# Substitutions in a nanobody against a DUF4268 protein

The target is the DUF4268 domain-containing protein of Thermococcus piezophilus.

Target sequence: MKTLSINNVFSREEEFSDWLVENIEVLGEKIGIELEDIKREYQIGNYFVDILARDTNSGARVIIENQFGKTNHDHLGKILTYASGANAKIMVWIAEKFSDEHKQALNWLNENTRQDIGFFGLEVKAVRIGSSPYAMDFDVVVMPNQWQKN

Starting nanobody, numbered sequentially along the chain: QVQLVESGGGSVQAGGSLRLSCAASGSVDDILHYGWFRQAPGKEREGVAALNVVVGSTYYADSVKGRFTVSLDNAKNTVYLQMNSLKPEDTALYYCAATDERVYDYLDPNDYKYWGQGTQVTVSA

Backbone model:
Amino acid sequence: MKTLSINNVFSREEEFSDWLVENIEVLGEKIGIELEDIKREYQIGNYFVDILARDTNSGARVIIENQFGKTNHDHLGKILTYASGANAKIMVWIAEKFSDEHKQALNWLNENTRQDIGFFGLEVKAVRIGSSPYAMDFDVVVMPNQWQKN
Amino acid sequence: QVQLVESGGGSVQAGGSLRLSCAASGSVDDILHYGWFRQAPGKEREGVAALNVVVGSTYYADSVKGRFTVSLDNAKNTVYLQMNSLKPEDTALYYCAATDERVYDYLDPNDYKYWGQGTQVTVSA
Repeated sequence: MKTLSINNVFSREEEFSDWLVENIEVLGEKIGIELEDIKREYQIGNYFVDILARDTNSGARVIIENQFGKTNHDHLGKILTYASGANAKIMVWIAEKFSDEHKQALNWLNENTRQDIGFFGLEVKAVRIGSSPYAMDFDVVVMPNQWQKN
Repeated sequence: QVQLVESGGGSVQAGGSLRLSCAASGSVDDILHYGWFRQAPGKEREGVAALNVVVGSTYYADSVKGRFTVSLDNAKNTVYLQMNSLKPEDTALYYCAATDERVYDYLDPNDYKYWGQGTQVTVSA
């Protein structure tokens, strides 16, 4: 199996976000949520949420923040700020690699917030087996315990 | 190593259409991006269209947007450029290019590693 960093697939993070919106069902299957009402660059005060969606089953708002590279404090801060501003119940953080510290932070948040609040961490890359074309691959590295999906 | 062979060039009157083909061979499984470039006499080579092999996204120069379409047949490892509503200013030698490396600007010829020999397109008024 050969792997490729998504910053070798896309030239900019905006392109990855656009691709993700067009292929949102791939993400939905991984986290066990059917996503609809997708919005890019949703304004909250002076900030813009990269992707806002809605869980069809609960009606809850979902925010999705993605990045190239390894997780960092700036994106964690964005997720918390946007979650409060959008009154979101489900937060999805997508990165190429999660630090142990950021996995622990999301686990701590899942343990210490209300049961209807959930944080997902996903690692993303492109993968190829043998001579196959590359395909986008998501790996769930953090999920809320109360969300017993897939 | 990747070899690229263009075909389909020719002469056409303004308003006409042509379809260029680019057959890729060699280490084609490693290709991440294809591009079409053109060079008119006395001018710099410029990007026309590009395709991201992994996700299928396409990119176009403003001067051809809406008139040209790039596509890939993975089974034949052949990239196409469909050129509609051709104008005299589209007259140029058209090159197919490919790379197995990251692209920073899809229409920058310096980002592409492999090149074909080119096929001439001539559009008469």

All structures and outcomes here are computed predictions, not measurements.

## Round 1: valine 103 to isoleucine

Changing valine 103 to isoleucine in the binder's CDR3 loop scores level with the starting design, which remains the current lead. Either side chain only grazes target Ser11, so the added methyl group appears to find little to do.

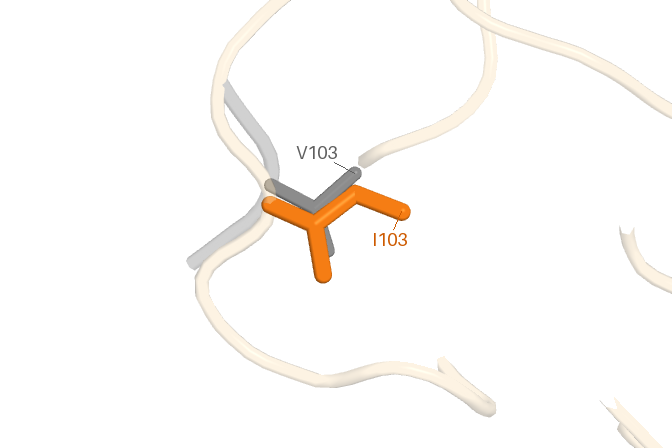
Valine 103 to isoleucine, with the old side chain gray and the new one orange; target residues, blue in other close-ups, are too distant to be drawn. Only one of the repeated predictions is pictured each time, with dashes for its possible hydrogen bonds; the description keeps to bonds found in a majority of the models.

## Round 2: tyrosine 106 to arginine

The substitution of tyrosine 106 to arginine, also in CDR3, scores below the current lead. The tyrosine rests against target Ser11 and Glu15 and hydrogen-bonds to Glu15. Arginine could in principle pair with that glutamate, but the variant cannot be placed reliably, and tyrosine stays.

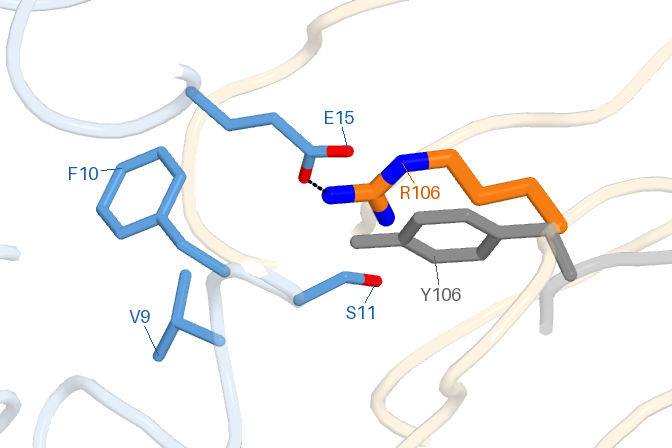
Tyrosine 106 to arginine, near target Val9, Phe10, Ser11 and Glu15.

## Round 3: arginine 102 to tyrosine

Changing arginine 102 to tyrosine in CDR3 drops the score far below the current lead. Arginine lies along target Asn7 and Asn8 and hydrogen-bonds to the backbone of Asn7 and Ser11. A rigid ring probably cannot mimic this long, flexible donor, although the variant gives no dependable pose to check.

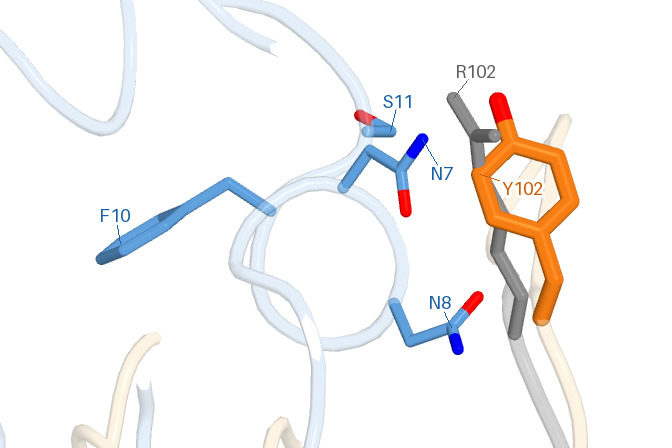
Arginine 102 to tyrosine, near target Asn7, Asn8, Phe10 and Ser11.

## Round 4: aspartate 29 to isoleucine

In CDR1, aspartate 29 to isoleucine scores about even with the current lead and is not kept. The hydrogen bond to target Arg128 comes from the binder's backbone and survives, as does packing against target Ser131. Isoleucine adds contact with Arg128, to no evident benefit.

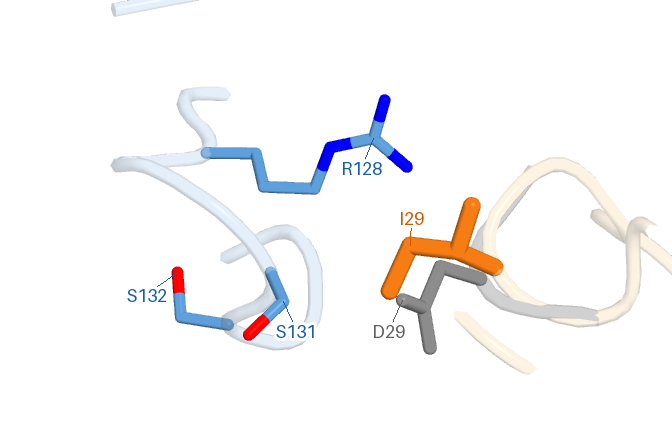
Aspartate 29 to isoleucine, beside target Arg128, Ser131 and Ser132.

## Round 5: valine 55 to threonine

Valine 55 to threonine, in CDR2, scores on a par with the current lead, so valine stays. Valine touches target Phe10, Trp19 and Met136. Threonine, similar in shape but polar, loses Met136 and keeps the aromatic contacts, which may be enough.

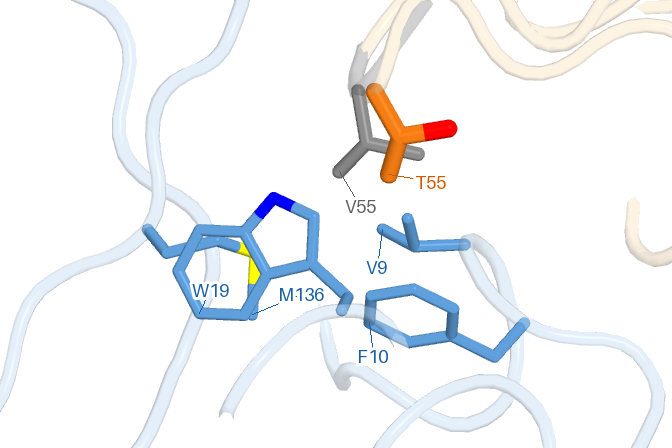
Valine 55 to threonine, with target Val9, Phe10, Trp19 and Met136.

## Round 6: leucine 32 to arginine

With leucine 32 changed to arginine in CDR1, the design scores far below the current lead. Leucine sits against target Leu4 and Tyr134. The variant's placement is uncertain, but a long, charged side chain plausibly suits this largely nonpolar patch poorly.

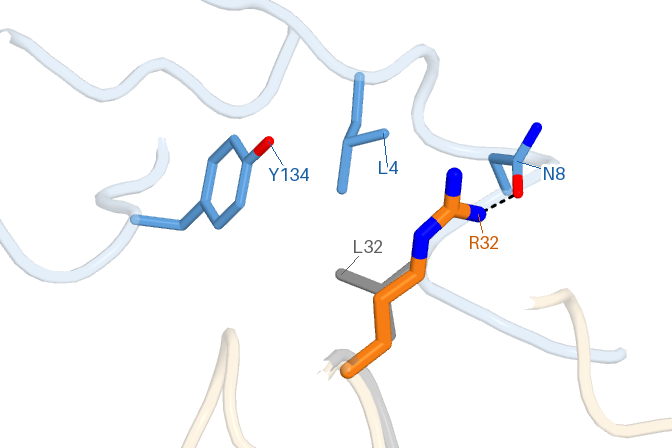
Leucine 32 to arginine, beside target Leu4, Asn8 and Tyr134.

## Round 7: tyrosine 106 to valine

Changing tyrosine 106 to valine scores level with the current lead and is set aside. Valine makes no lasting contact with the target, and binder Arg102 loses its hydrogen bond to the target Ser11 backbone. The tyrosine's contacts therefore seem dispensable here.

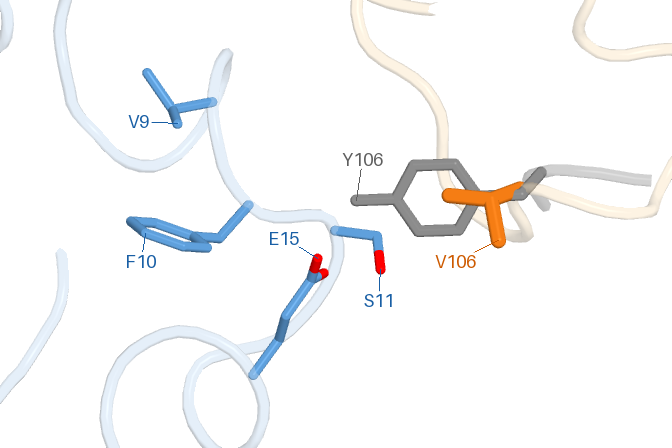
Tyrosine 106 to valine, near target Val9, Phe10, Ser11 and Glu15.

## Round 8: tyrosine 106 to leucine

Tyrosine 106 to leucine ties with the current lead, which stands. Leucine only brushes target Ser11 and Glu15, while binder His33 gains a hydrogen bond to the target Val9 backbone. Since valine and leucine are both tolerated, losing the ring is unlikely to explain round 2 alone.

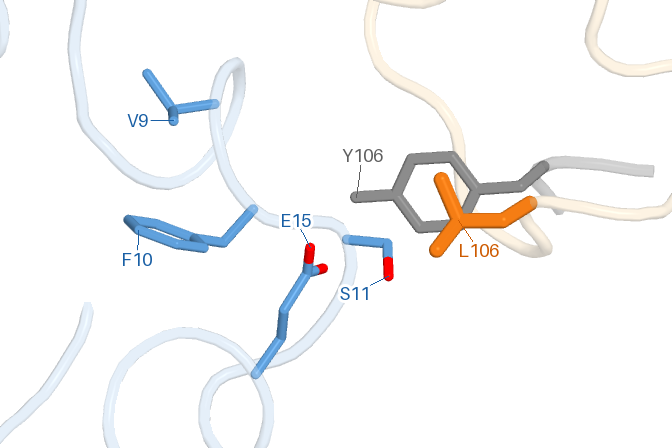
Tyrosine 106 to leucine, near target Val9, Phe10, Ser11 and Glu15.

## Round 9: valine 54 to tyrosine

In CDR2, valine 54 to tyrosine scores far below the current lead. Valine fits against target Val9 and Tyr134. No trustworthy pose emerges for the variant, and one likely reason is that the large ring lacks room.

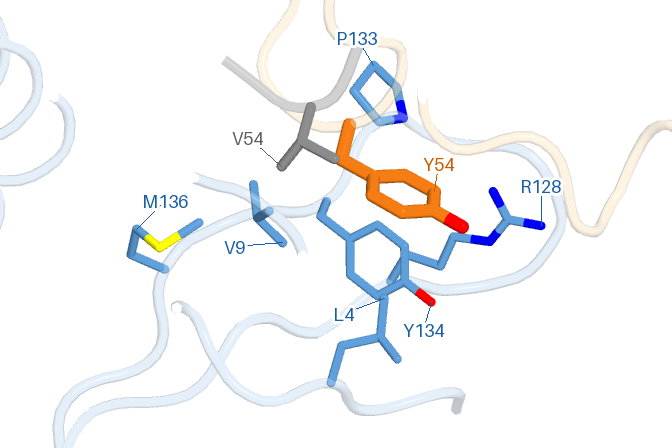
Valine 54 to tyrosine, among target residues including Val9, Tyr134 and Met136.

## Round 10: asparagine 52 to isoleucine

The CDR2 substitution of asparagine 52 to isoleucine scores about the same as the current lead and is not adopted. A hydrogen bond to the target Val9 backbone gives way to packing on Val9 and Phe10.

Binder His33 gains a hydrogen bond to the target Asn8 backbone, binder Val55 reaches target Val9, and the backbone of binder Val103 bonds to target Ser11. However, binder Asp30 loses its salt bridge to target Lys2, and binder Arg102 its bond to the Ser11 backbone. Gains and losses may cancel.

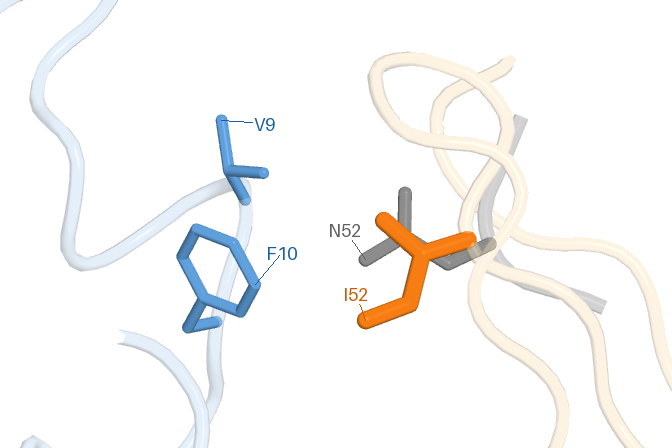
Asparagine 52 to isoleucine, beside target Val9 and Phe10.

## Round 11: aspartate 30 to asparagine

Aspartate 30 to asparagine, in CDR1, scores even with the current lead, and aspartate stays. Salt bridges to target Lys2 and Arg128 are replaced by a hydrogen bond to Arg128, suggesting that a neutral polar contact suffices.

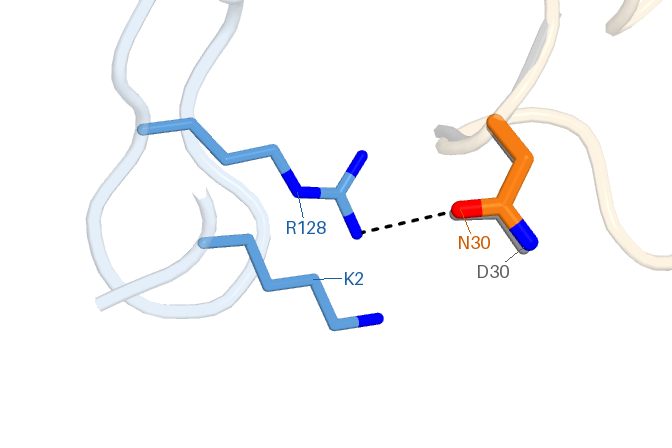
Aspartate 30 to asparagine, with target Lys2 and Arg128.

## Round 12: asparagine 52 to leucine

Changing asparagine 52 to leucine scores above the current lead and is carried forward. Leucine gives up the bond to the target Val9 backbone and lies against Phe10, a natural partner for a nonpolar side chain.

Binder His33, Val55 and Val103 gain the same contacts as in round 10, and the salt bridge to target Lys2 is again lost. This time, though, binder Arg102 keeps its bond to target Ser11. Leucine branches farther from the backbone than isoleucine and may fit with less disturbance.

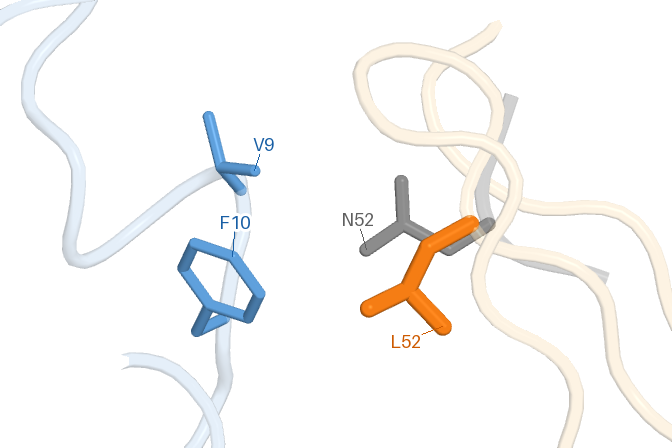
Asparagine 52 to leucine, beside target Val9 and Phe10.

## Round 13: arginine 102 to asparagine

Arginine 102 to asparagine scores far below the current lead. Asparagine can donate hydrogen bonds, but is probably too short to reach the backbone of target Asn7 and Ser11 as arginine does. As with tyrosine at this position, the predicted complex is unreliable.

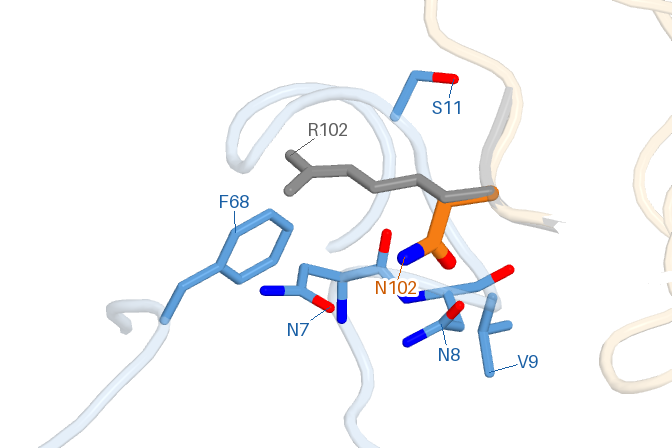
Arginine 102 to asparagine, overlaid on the earlier design's pose, with target Asn7, Asn8, Val9, Ser11 and Phe68.

## Round 14: tyrosine 106 to arginine

In the design carrying Leu52, tyrosine 106 to arginine scores above the current lead and is kept. Tyrosine packs against and hydrogen-bonds to target Ser11 and Glu15. Arginine lies against Glu15 and forms a salt bridge with it, which apparently outweighs the nearby positive charge of target Arg12.

The same substitution lowers the score in round 2, where the binder differs only at position 52. Leu52 may settle the interface enough for the charges to pair.

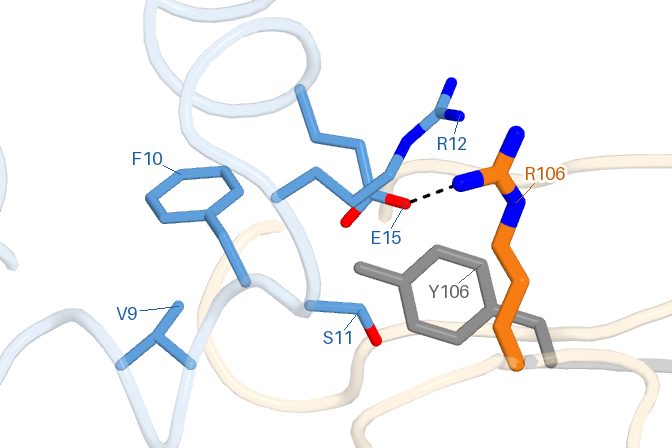
Tyrosine 106 to arginine, near target residues including Ser11, Arg12 and Glu15.

## Round 15: histidine 33 to phenylalanine

Changing histidine 33 to phenylalanine in CDR1 puts the score far below the current lead. Histidine hydrogen-bonds to the target Asn8 backbone, which a phenyl ring cannot do. That loss or the added bulk may be responsible, but the variant's pose is too uncertain to tell.

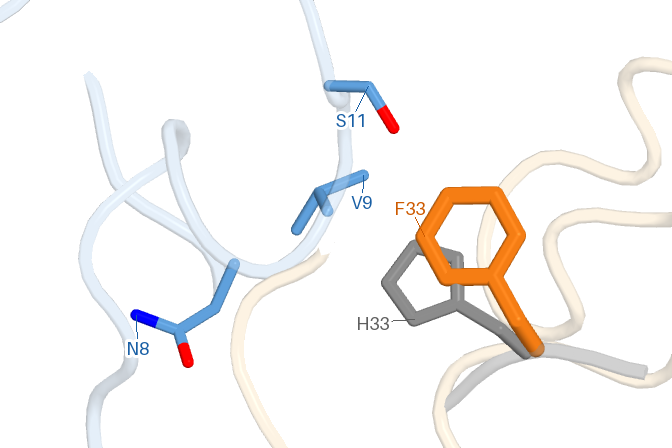
Histidine 33 to phenylalanine, overlaid on the earlier design's pose, with target Asn8, Val9 and Ser11.

## Round 16: valine 54 to threonine

Valine 54 to threonine scores far below the current lead and yields no convincing pose. Size hardly changes, so the likely cost is a hydroxyl where valine meets target Val9 and Tyr134. Together with round 9, this suggests a site that needs a compact, nonpolar residue.

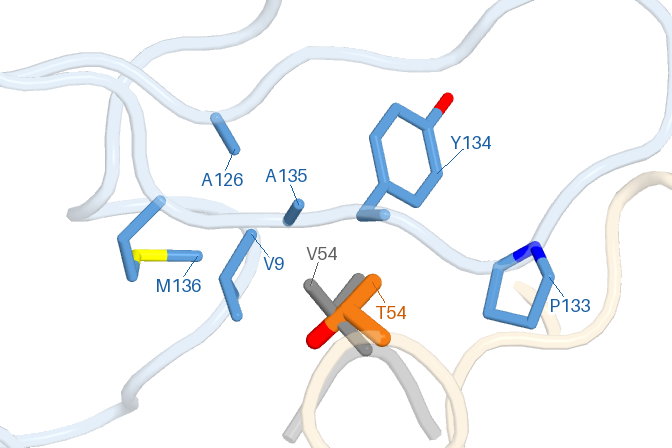
Valine 54 to threonine, among target residues including Val9, Ala126, Tyr134 and Met136.

## Round 17: valine 103 to isoleucine

With binder Leu52 and Arg106 in place, valine 103 to isoleucine scores above the current lead and is retained. Valine only skims target Ser11, whereas isoleucine now packs against it. The intervening substitutions may have shifted CDR3 enough to use the methyl group that makes no difference in round 1.

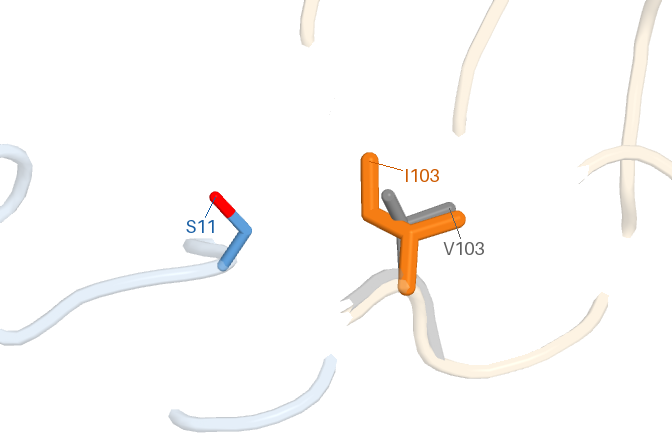
Valine 103 to isoleucine, beside target Ser11.

## The resulting design

The best design combines asparagine 52 to leucine, tyrosine 106 to arginine and valine 103 to isoleucine. It scores far above the start, and its interface is predicted with confidence.

Final sequence: QVQLVESGGGSVQAGGSLRLSCAASGSVDDILHYGWFRQAPGKEREGVAALLVVVGSTYYADSVKGRFTVSLDNAKNTVYLQMNSLKPEDTALYYCAATDERIYDRLDPNDYKYWGQGTQVTVSA

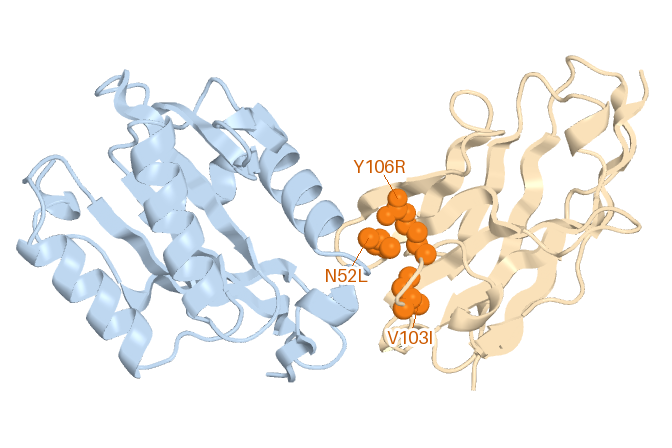
The final complex, with the target pale blue, the binder pale orange and the substituted side chains as orange spheres.

## What this target wants from a binder

The predictions favor well-fitted nonpolar side chains: binder Leu32 against target Leu4, Leu52 against Phe10, and Val54 against Val9 and Tyr134. Binder Val55 extends this patch to target Trp19 and Met136, though threonine is tolerated there in the starting design.

They also favor hydrogen bonds to the target's backbone, from binder Arg102 to Asn7 and from binder His33 to Asn8. Once the binder has Leu52, they prefer arginine at 106 opposite target Glu15, and with both present, isoleucine at 103 against target Ser11. A substitution can thus merit retesting after the interface changes. Binder positions 29 and 30, facing target Arg128, each tolerate losing their charge.

The predictions argue against arginine at binder position 32, phenylalanine at 33, a bulky or polar residue at 54, and a shorter or aromatic replacement for Arg102.